# Tuning a minibinder against a Duffyella gerundensis peptidase-domain protein

The surface this binder covers is a patch of strands and loops, with hydrophobic side chains flanked by arginines. It belongs to the Peptidase S24/S26A/S26B/S26C domain-containing protein from Duffyella gerundensis, and the sequence shown may be a single domain. Every structure and outcome here comes from computational prediction, not measurement.

Target sequence: MSSVHLPKGQSEAAHLPWEGADAMPGCLATDIDLNALMVGHPTATYFMRLRGDAMQDRGFSDGDMVVVDRAVPVAHGDIVIAPVAGAFTIRELCTTPVTQLVAHNKKYLPIAIADEQTLQVFGRVTWVVKAIGRH

Starting 83-residue minibinder: MKELTKKDRKKIKKEFRENFGNMEDLFEKVLKAYGFTEEELKKLEFPIYRAVNPKLTLEEQKEADADFMLEAVDILLESKKKQ

Computed backbone of the complex, before any changes:
Amino acid sequence: MSSVHLPKGQSEAAHLPWEGADAMPGCLATDIDLNALMVGHPTATYFMRLRGDAMQDRGFSDGDMVVVDRAVPVAHGDIVIAPVAGAFTIRELCTTPVTQLVAHNKKYLPIAIADEQTLQVFGRVTWVVKAIGRH
Amino acid sequence: MKELTKKDRKKIKKEFRENFGNMEDLFEKVLKAYGFTEEELKKLEFPIYRAVNPKLTLEEQKEADADFMLEAVDILLESKKKQ
């Protein structure tokens, strides 16, 4: 099945490249519903404001909003929110060769999870939202 | 560190429900009452919003948000205990 691409503005008039690919009656643009896009499980999705720079090399900055889904399983390589030492913390979950929570910033050492641990993950980070512009 | 009893949980949940729309201050107040310092509170990343569930009434949304805030309290207190 071919992928559906967003309209390319470079080959068309600028005002309606939006959503014209598949439409017929009402082939006018369809609004993008950000909740439908970002929120797969409404009863288990949370928005958190990020503090700190532990994941800066993965594109997460202080003040960013992250979308956290608590209804999906987590796996190696997922970005997660986890409680560590009394604070919700953002890290990459690595399960091989040992289970650890890894930062994407050289200033931070991995947080190792011992064999007897019950790894507590608050949820999987599925989106980051950045405000761009003058403050 | 002060223990969060079943009776305390029920009372705290009621307060969260009654303070819908202004839960962040209450959340920090509860954490402070159970041993968080001002310095620790400044380091918190809070769940600020829950996604809107269009199938919930306002009263159901208040209840769900209060359950969430209490769960967040539990999670942070347990995490602090483990060091």

Each round substitutes binder residues in the running best, and substitutions carry forward only when the result ranks higher.

## Round 1: K43Y and E45D

Q: What do a tyrosine in helix 3 and a shorter acid in the next loop do?

A: K43Y with E45D ranks about level with the start, which stays the running best. Y43 trades a glancing contact with target R51 for one with A87. D45 loses glutamate's packing against target L50 and R51 and its hydrogen bond to the R51 backbone, at no evident net cost.

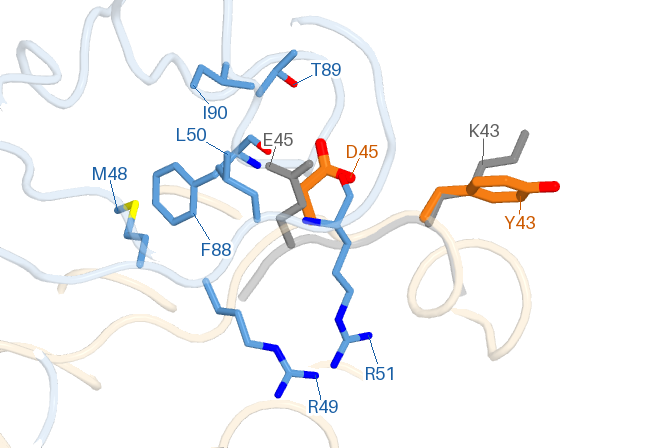
E45D and K43Y, with old side chains gray, new ones orange and target residues, including L50, R51 and F88, blue. Throughout, dashed lines are the polar contacts of just the one model drawn; the text follows the consensus of the predictions, so the two can differ.

## Round 2: Y49V and I75T

Q: How do smaller side chains fare in a loop and helix 4?

A: Y49V with I75T leaves predicted binding about the same and is not kept. V49 retains the backbone hydrogen bond to target F47 and adds packing against F47 and M65, while T75 loses target F122. Gain and loss may cancel.

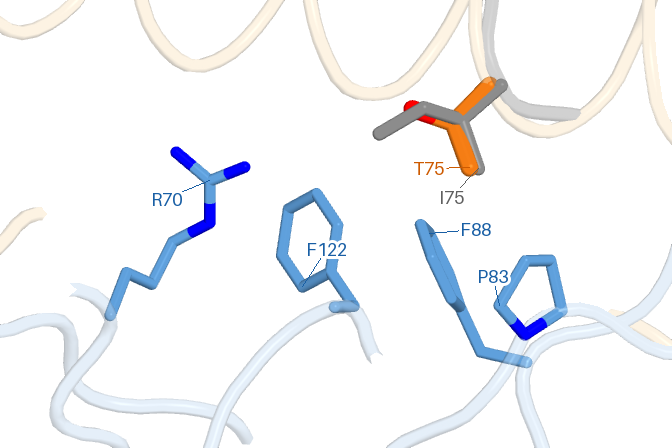
I75T with target P83, F88 and F122.

## Round 3: F46V and Y49V

Q: What if valines replace aromatics in and beside the binder's strand?

A: F46V with Y49V is predicted to boost binding and becomes the running best. F46 only grazed the target, whereas V46 nestles among target M48, L50, I81, F88 and T89. V49 trades its backbone bond to target F47 for packing against M48 and R49, and binder E45 gains backbone pairing with target R51 and F88. Less bulk may let this segment settle closer, though neither substitution is tested alone.

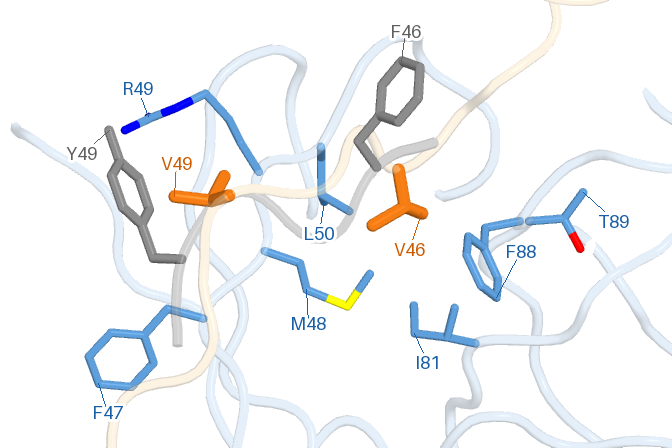
F46V and Y49V with target M48, I81 and F88, the old binder overlaid on the new pose.

## Round 4: E45N

Q: Does the charge at loop position 45 matter?

A: E45N makes little difference to the ranking and is set aside. Asparagine gives up the salt bridge to target R91 but still hydrogen bonds to the backbone of target R51 and F88, suggesting that the charge is dispensable.

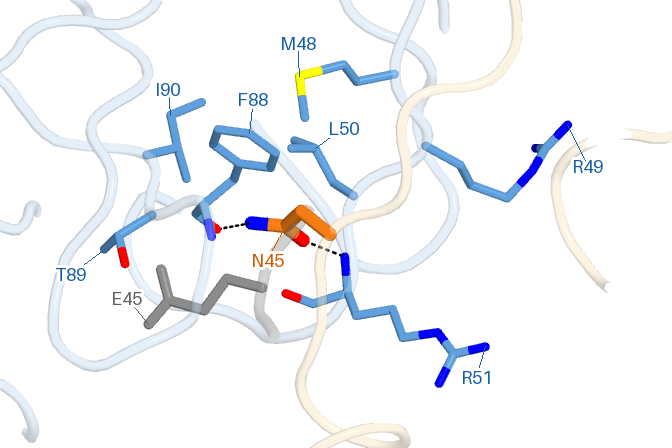
E45N with target L50, R51 and F88.

## Round 5: L44A and S79Y

Q: What comes of trimming a loop leucine and enlarging a helix 4 serine?

A: L44A with S79Y underperforms in silico and is dropped. A44 loses leucine's contact with target A87. Y79 lies against target P83 and V84 but lacks serine's hydrogen bonds to the backbone of A85 and G86. Either loss could be responsible.

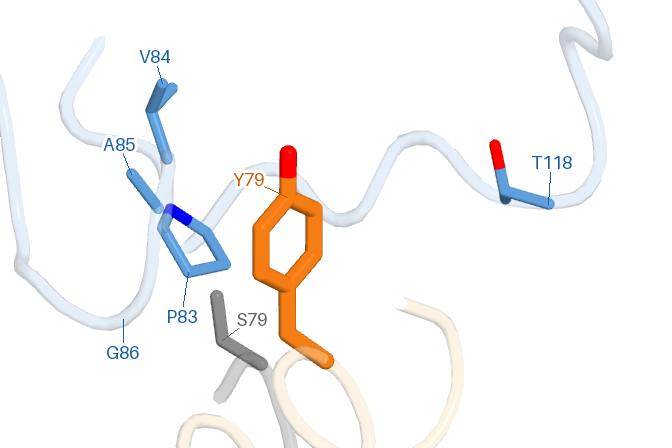
S79Y with target P83, V84, A85 and G86.

## Round 6: I75F

Q: How does an aromatic ring fare at position 75 of helix 4?

A: I75F ranks lower, so isoleucine stays. The ring keeps target P83, F88 and F122 and reaches Q120 and V121, but binder S79 loses its hydrogen bonds to target A85 and G86. The added bulk may nudge the helix end out of place.

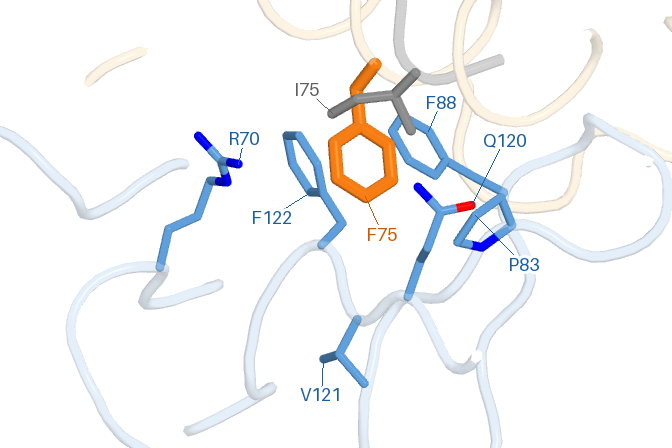
I75F with target P83, F88, Q120 and F122.

## Round 7: S79L

Q: What does a hydrophobic side chain do near the end of helix 4?

A: S79L is predicted to diminish binding and is discarded. Leucine touches target P83, V84 and G86 but has no hydroxyl to bond with the A85 and G86 backbone. Binder F36 also loses target G86. This target loop seems to prefer a small polar partner.

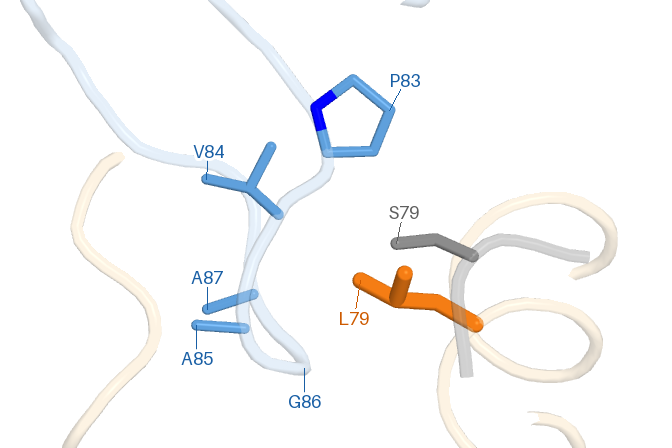
S79L with target P83, V84, A85 and G86.

## Round 8: V46I

Q: What difference does an extra carbon make at strand position 46?

A: V46I roughly ties with the running best, and valine remains. Isoleucine leaves valine's hydrophobic site and only brushes target M48 and R49, while binder V49 regains its backbone bond to target F47. That bond may compensate for the lost packing.

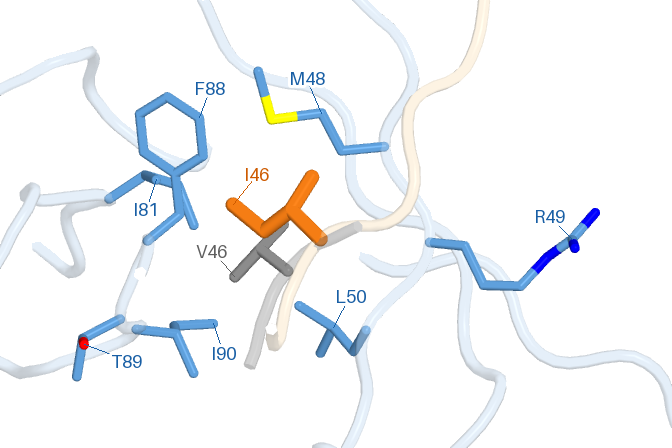
V46I with target M48, L50, I81 and F88.

## Round 9: E45R and V52I

Q: What follows a charge reversal in one loop and a larger side chain in another?

A: E45R with V52I is predicted to destabilize the complex and is not kept. R45 loses the salt bridge to target R91, and I52 loses valine's packing against target F47. Since neutral N45 is tolerated, the cause may be positive charge near the target's arginines, the change at 52, or both.

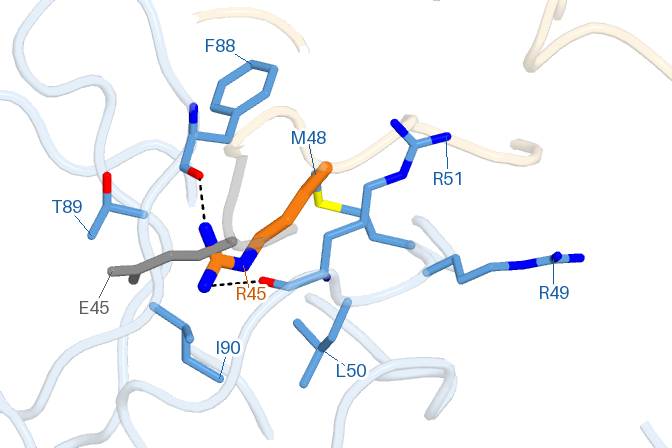
E45R with target L50, R51 and F88, the old binder overlaid on the new pose.

## Round 10: E45P and A72R

Q: How does the binder respond to a loop proline and a helix 4 arginine?

A: E45P with A72R ranks far lower and is rejected. The binder cannot be placed reliably, so its new contacts are unknown. Proline lacks the backbone hydrogen that E45 can offer when pairing with target R51 and F88, and arginine may not fit where A72 meets target F88. Both explanations are conjecture.

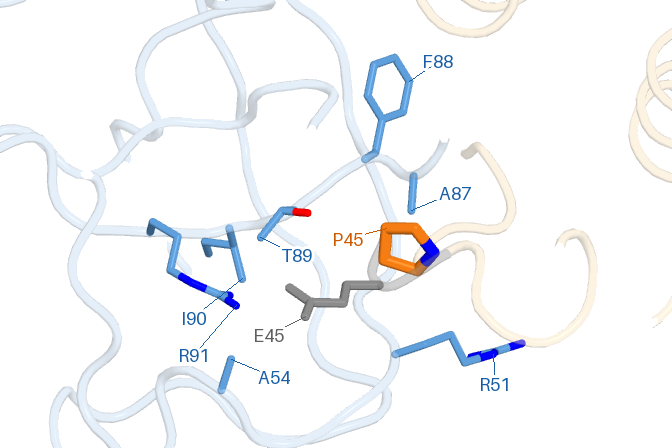
E45P with target R51, F88 and R91.

## Round 11: N53Y

Q: What does tyrosine do at loop position 53?

A: N53Y underperforms in silico, so asparagine stays. Either residue rests against target P42, but with tyrosine, binder R50 loses its backbone bond to target F47. The ring may disturb the neighboring backbone.

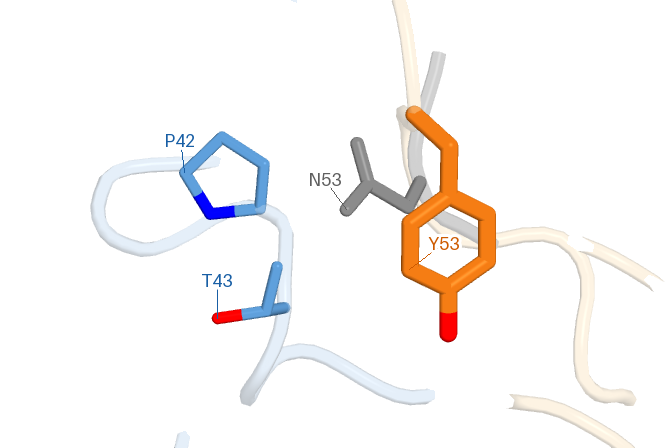
N53Y with target P42 and T43.

## Round 12: P47E

Q: What happens when glutamate replaces the strand's proline?

A: P47E is predicted to stabilize the complex and joins the running best. Proline simply leaned on target R51. Glutamate keeps that contact, adds a salt bridge to it and pairs its backbone with target R49, while binder V49 bonds to target F47. A freed backbone amide and a complementary charge probably both help.

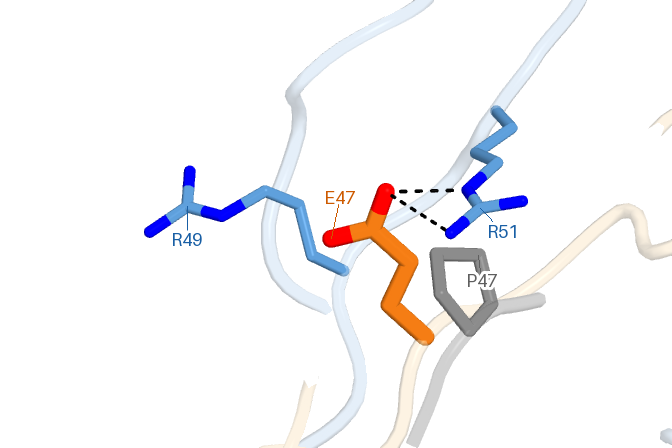
P47E with target R49 and R51.

## Round 13: A51M and V52F

Q: How do larger hydrophobic residues fare in the loop after the strand?

A: Predicted binding holds steady for A51M with V52F, and neither is kept. M51 adds target T43 to its Y46 contact. F52 swaps packing against target T45 and Y46 for N35 and V39, keeping F47 and the backbone bond to T45. This area appears to accept bulk without rewarding it.

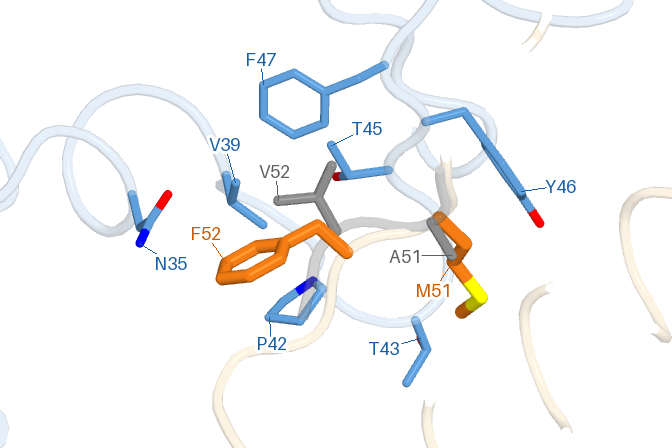
A51M and V52F with target N35, V39, T43 and Y46.

## Round 14: I48Y and V49A

Q: What if strand position 48 grows while its neighbor shrinks?

A: I48Y with V49A ranks lower and is dropped. I48 skimmed target F47, M48 and F88, whereas Y48 finds no lasting contact. A49 keeps the backbone bond to target F47 but no longer reaches M65. Thinner hydrophobic packing at either position could explain the result.

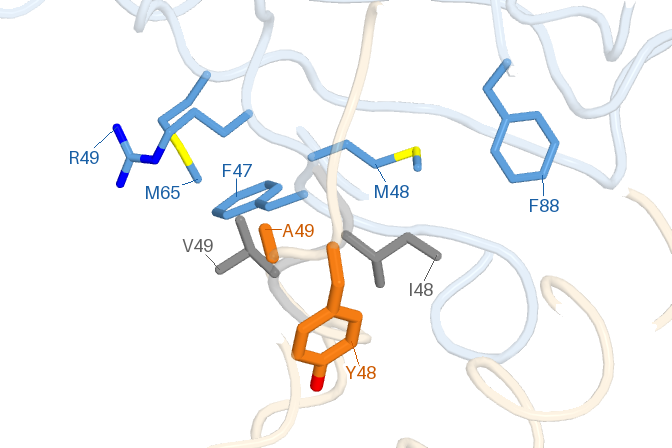
I48Y and V49A with target F47, M48 and M65.

## Round 15: L44S and E71D

Q: What do a loop serine and a shorter acid in helix 4 do?

A: L44S with E71D outperforms the running best in silico and replaces it. S44 exchanges leucine's packing against target A87 for a backbone hydrogen bond to R51. D71 keeps the salt bridge to target R70 and now also packs against it. A polar residue may suit the loop, and the shorter acid may sit more snugly, but the credit cannot be divided.

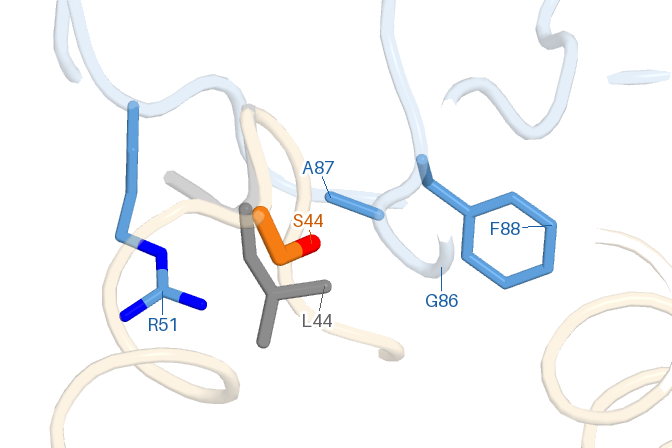
L44S with target R51, A87 and F88.

## Round 16: V49L and L76F

Q: What is the effect of enlarging hydrophobic contacts in the loop and helix 4?

A: V49L with L76F is predicted to diminish binding sharply and is rejected. L49 still meets target F47, M48, R49 and M65, and F76 still meets target G86, A87 and F88. Elsewhere, binder N53 loses a hydrogen bond and S44 gains one. Crowding is possible, but the contacts do not explain so large a drop.

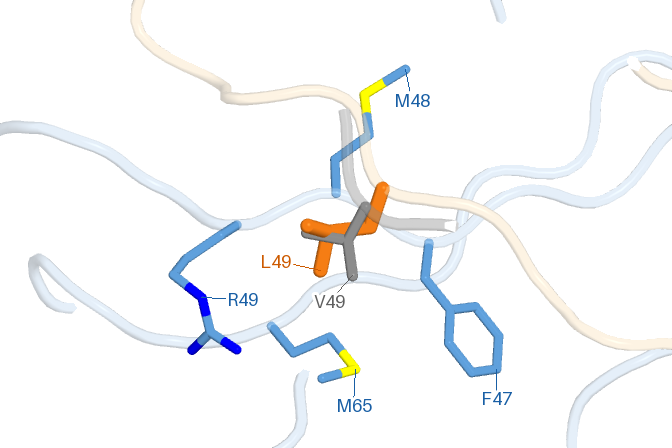
V49L with target F47, M48, R49 and M65.

## Round 17: A51L and A72S

Q: What happens when alanines in the loop and helix 4 are replaced?

A: A51L with A72S ranks lower, so both alanines stay. Position 51 shifts from target F47 to Y46, while S72 keeps target F88 but loses F122. Binder N53 and A64 also lose hydrogen bonds to the target. A hydroxyl may suit the aromatic patch poorly, or leucine may displace the loop.

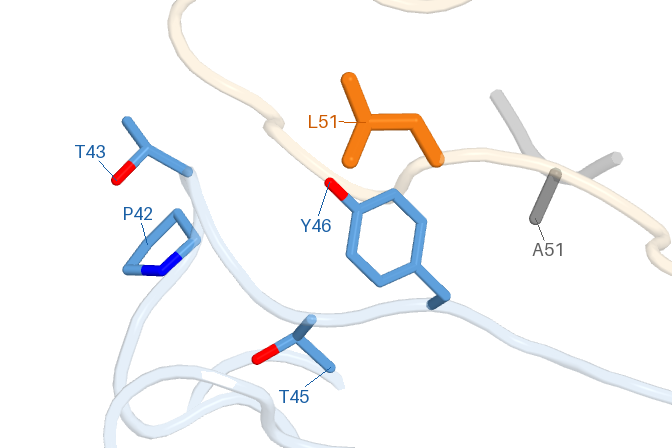
A51L with target T43, T45 and Y46, the old binder overlaid on the new pose.

## Round 18: A64N

Q: How does an amide fare at position 64 of helix 4?

A: A64N performs about the same in silico and is not adopted. Like alanine, asparagine sits against target T43, and its hydrogen bond to target Y46 replaces the one from alanine's backbone, apparently an even trade.

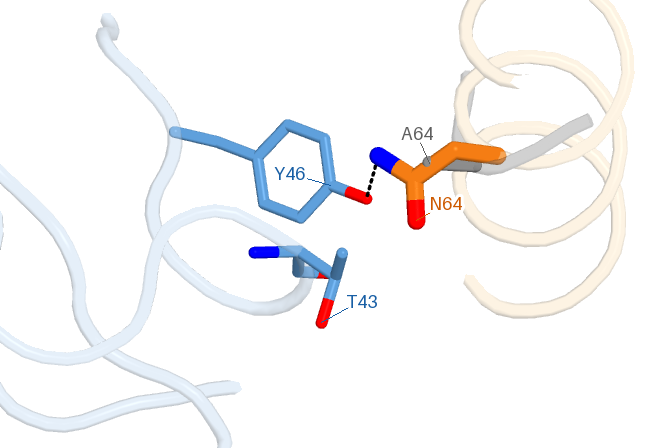
A64N with target T43 and Y46.

## Round 19: A51L and A64N

Q: What does the loop leucine do alongside that asparagine?

A: A51L with A64N ranks about level, leaving the running best in place. L51 loses alanine's contact with target F47 and finds no stable replacement, while N64 again meets target T43 and Y46. Leucine's tolerance here points to A72S as the likelier liability in round 17.

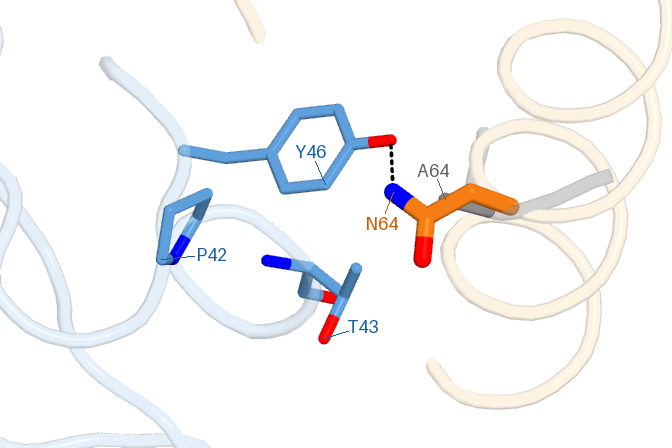
A64N with target P42, T43 and Y46.

## The overall best design

The best design comes from round 15 and carries L44S, F46V, P47E, Y49V and E71D. It ranks far higher than the start, and its interface is predicted with confidence.

Final sequence: MKELTKKDRKKIKKEFRENFGNMEDLFEKVLKAYGFTEEELKKSEVEIVRAVNPKLTLEEQKEADADFMLDAVDILLESKKKQ

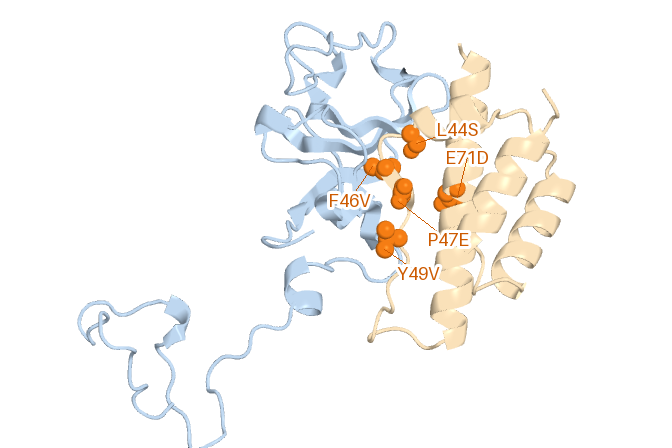
The final complex, with the target pale blue, the binder pale orange and side chains that differ from the start as orange spheres.

## What this target wants from a binder

The predictions favor an extended segment whose backbone pairs with the target: binder E45 with target R51 and F88, binder E47 with target R49, and binder V49 with target F47. Glutamate in place of proline at 47, which also complements target R51, is the only gain traced to a single substitution. Valines at 46 and 49 are favored together, although isoleucine is tolerated at 46. Serine at 44 and aspartate at 71, the latter facing target R70, are likewise favored as a pair. Position 45 accepts an acid or a neutral amide.

Along helix 4, the favored design covers the hydrophobic surface around target Y46, P83, F88 and F122 with binder F68, A72, I75 and L76, while the small, polar S79 bonds to the backbone of target A85 and G86.

The predictions disfavor bulk at 79, phenylalanine at 75 and tyrosine at 53. Paired substitutions also argue, less certainly, against arginine or proline at 45, arginine or serine at 72, I48Y with V49A, and especially V49L with L76F. Overall, compact side chains that preserve hydrogen bonds to the target's backbone tend to rank higher than larger ones that merely reach more surface.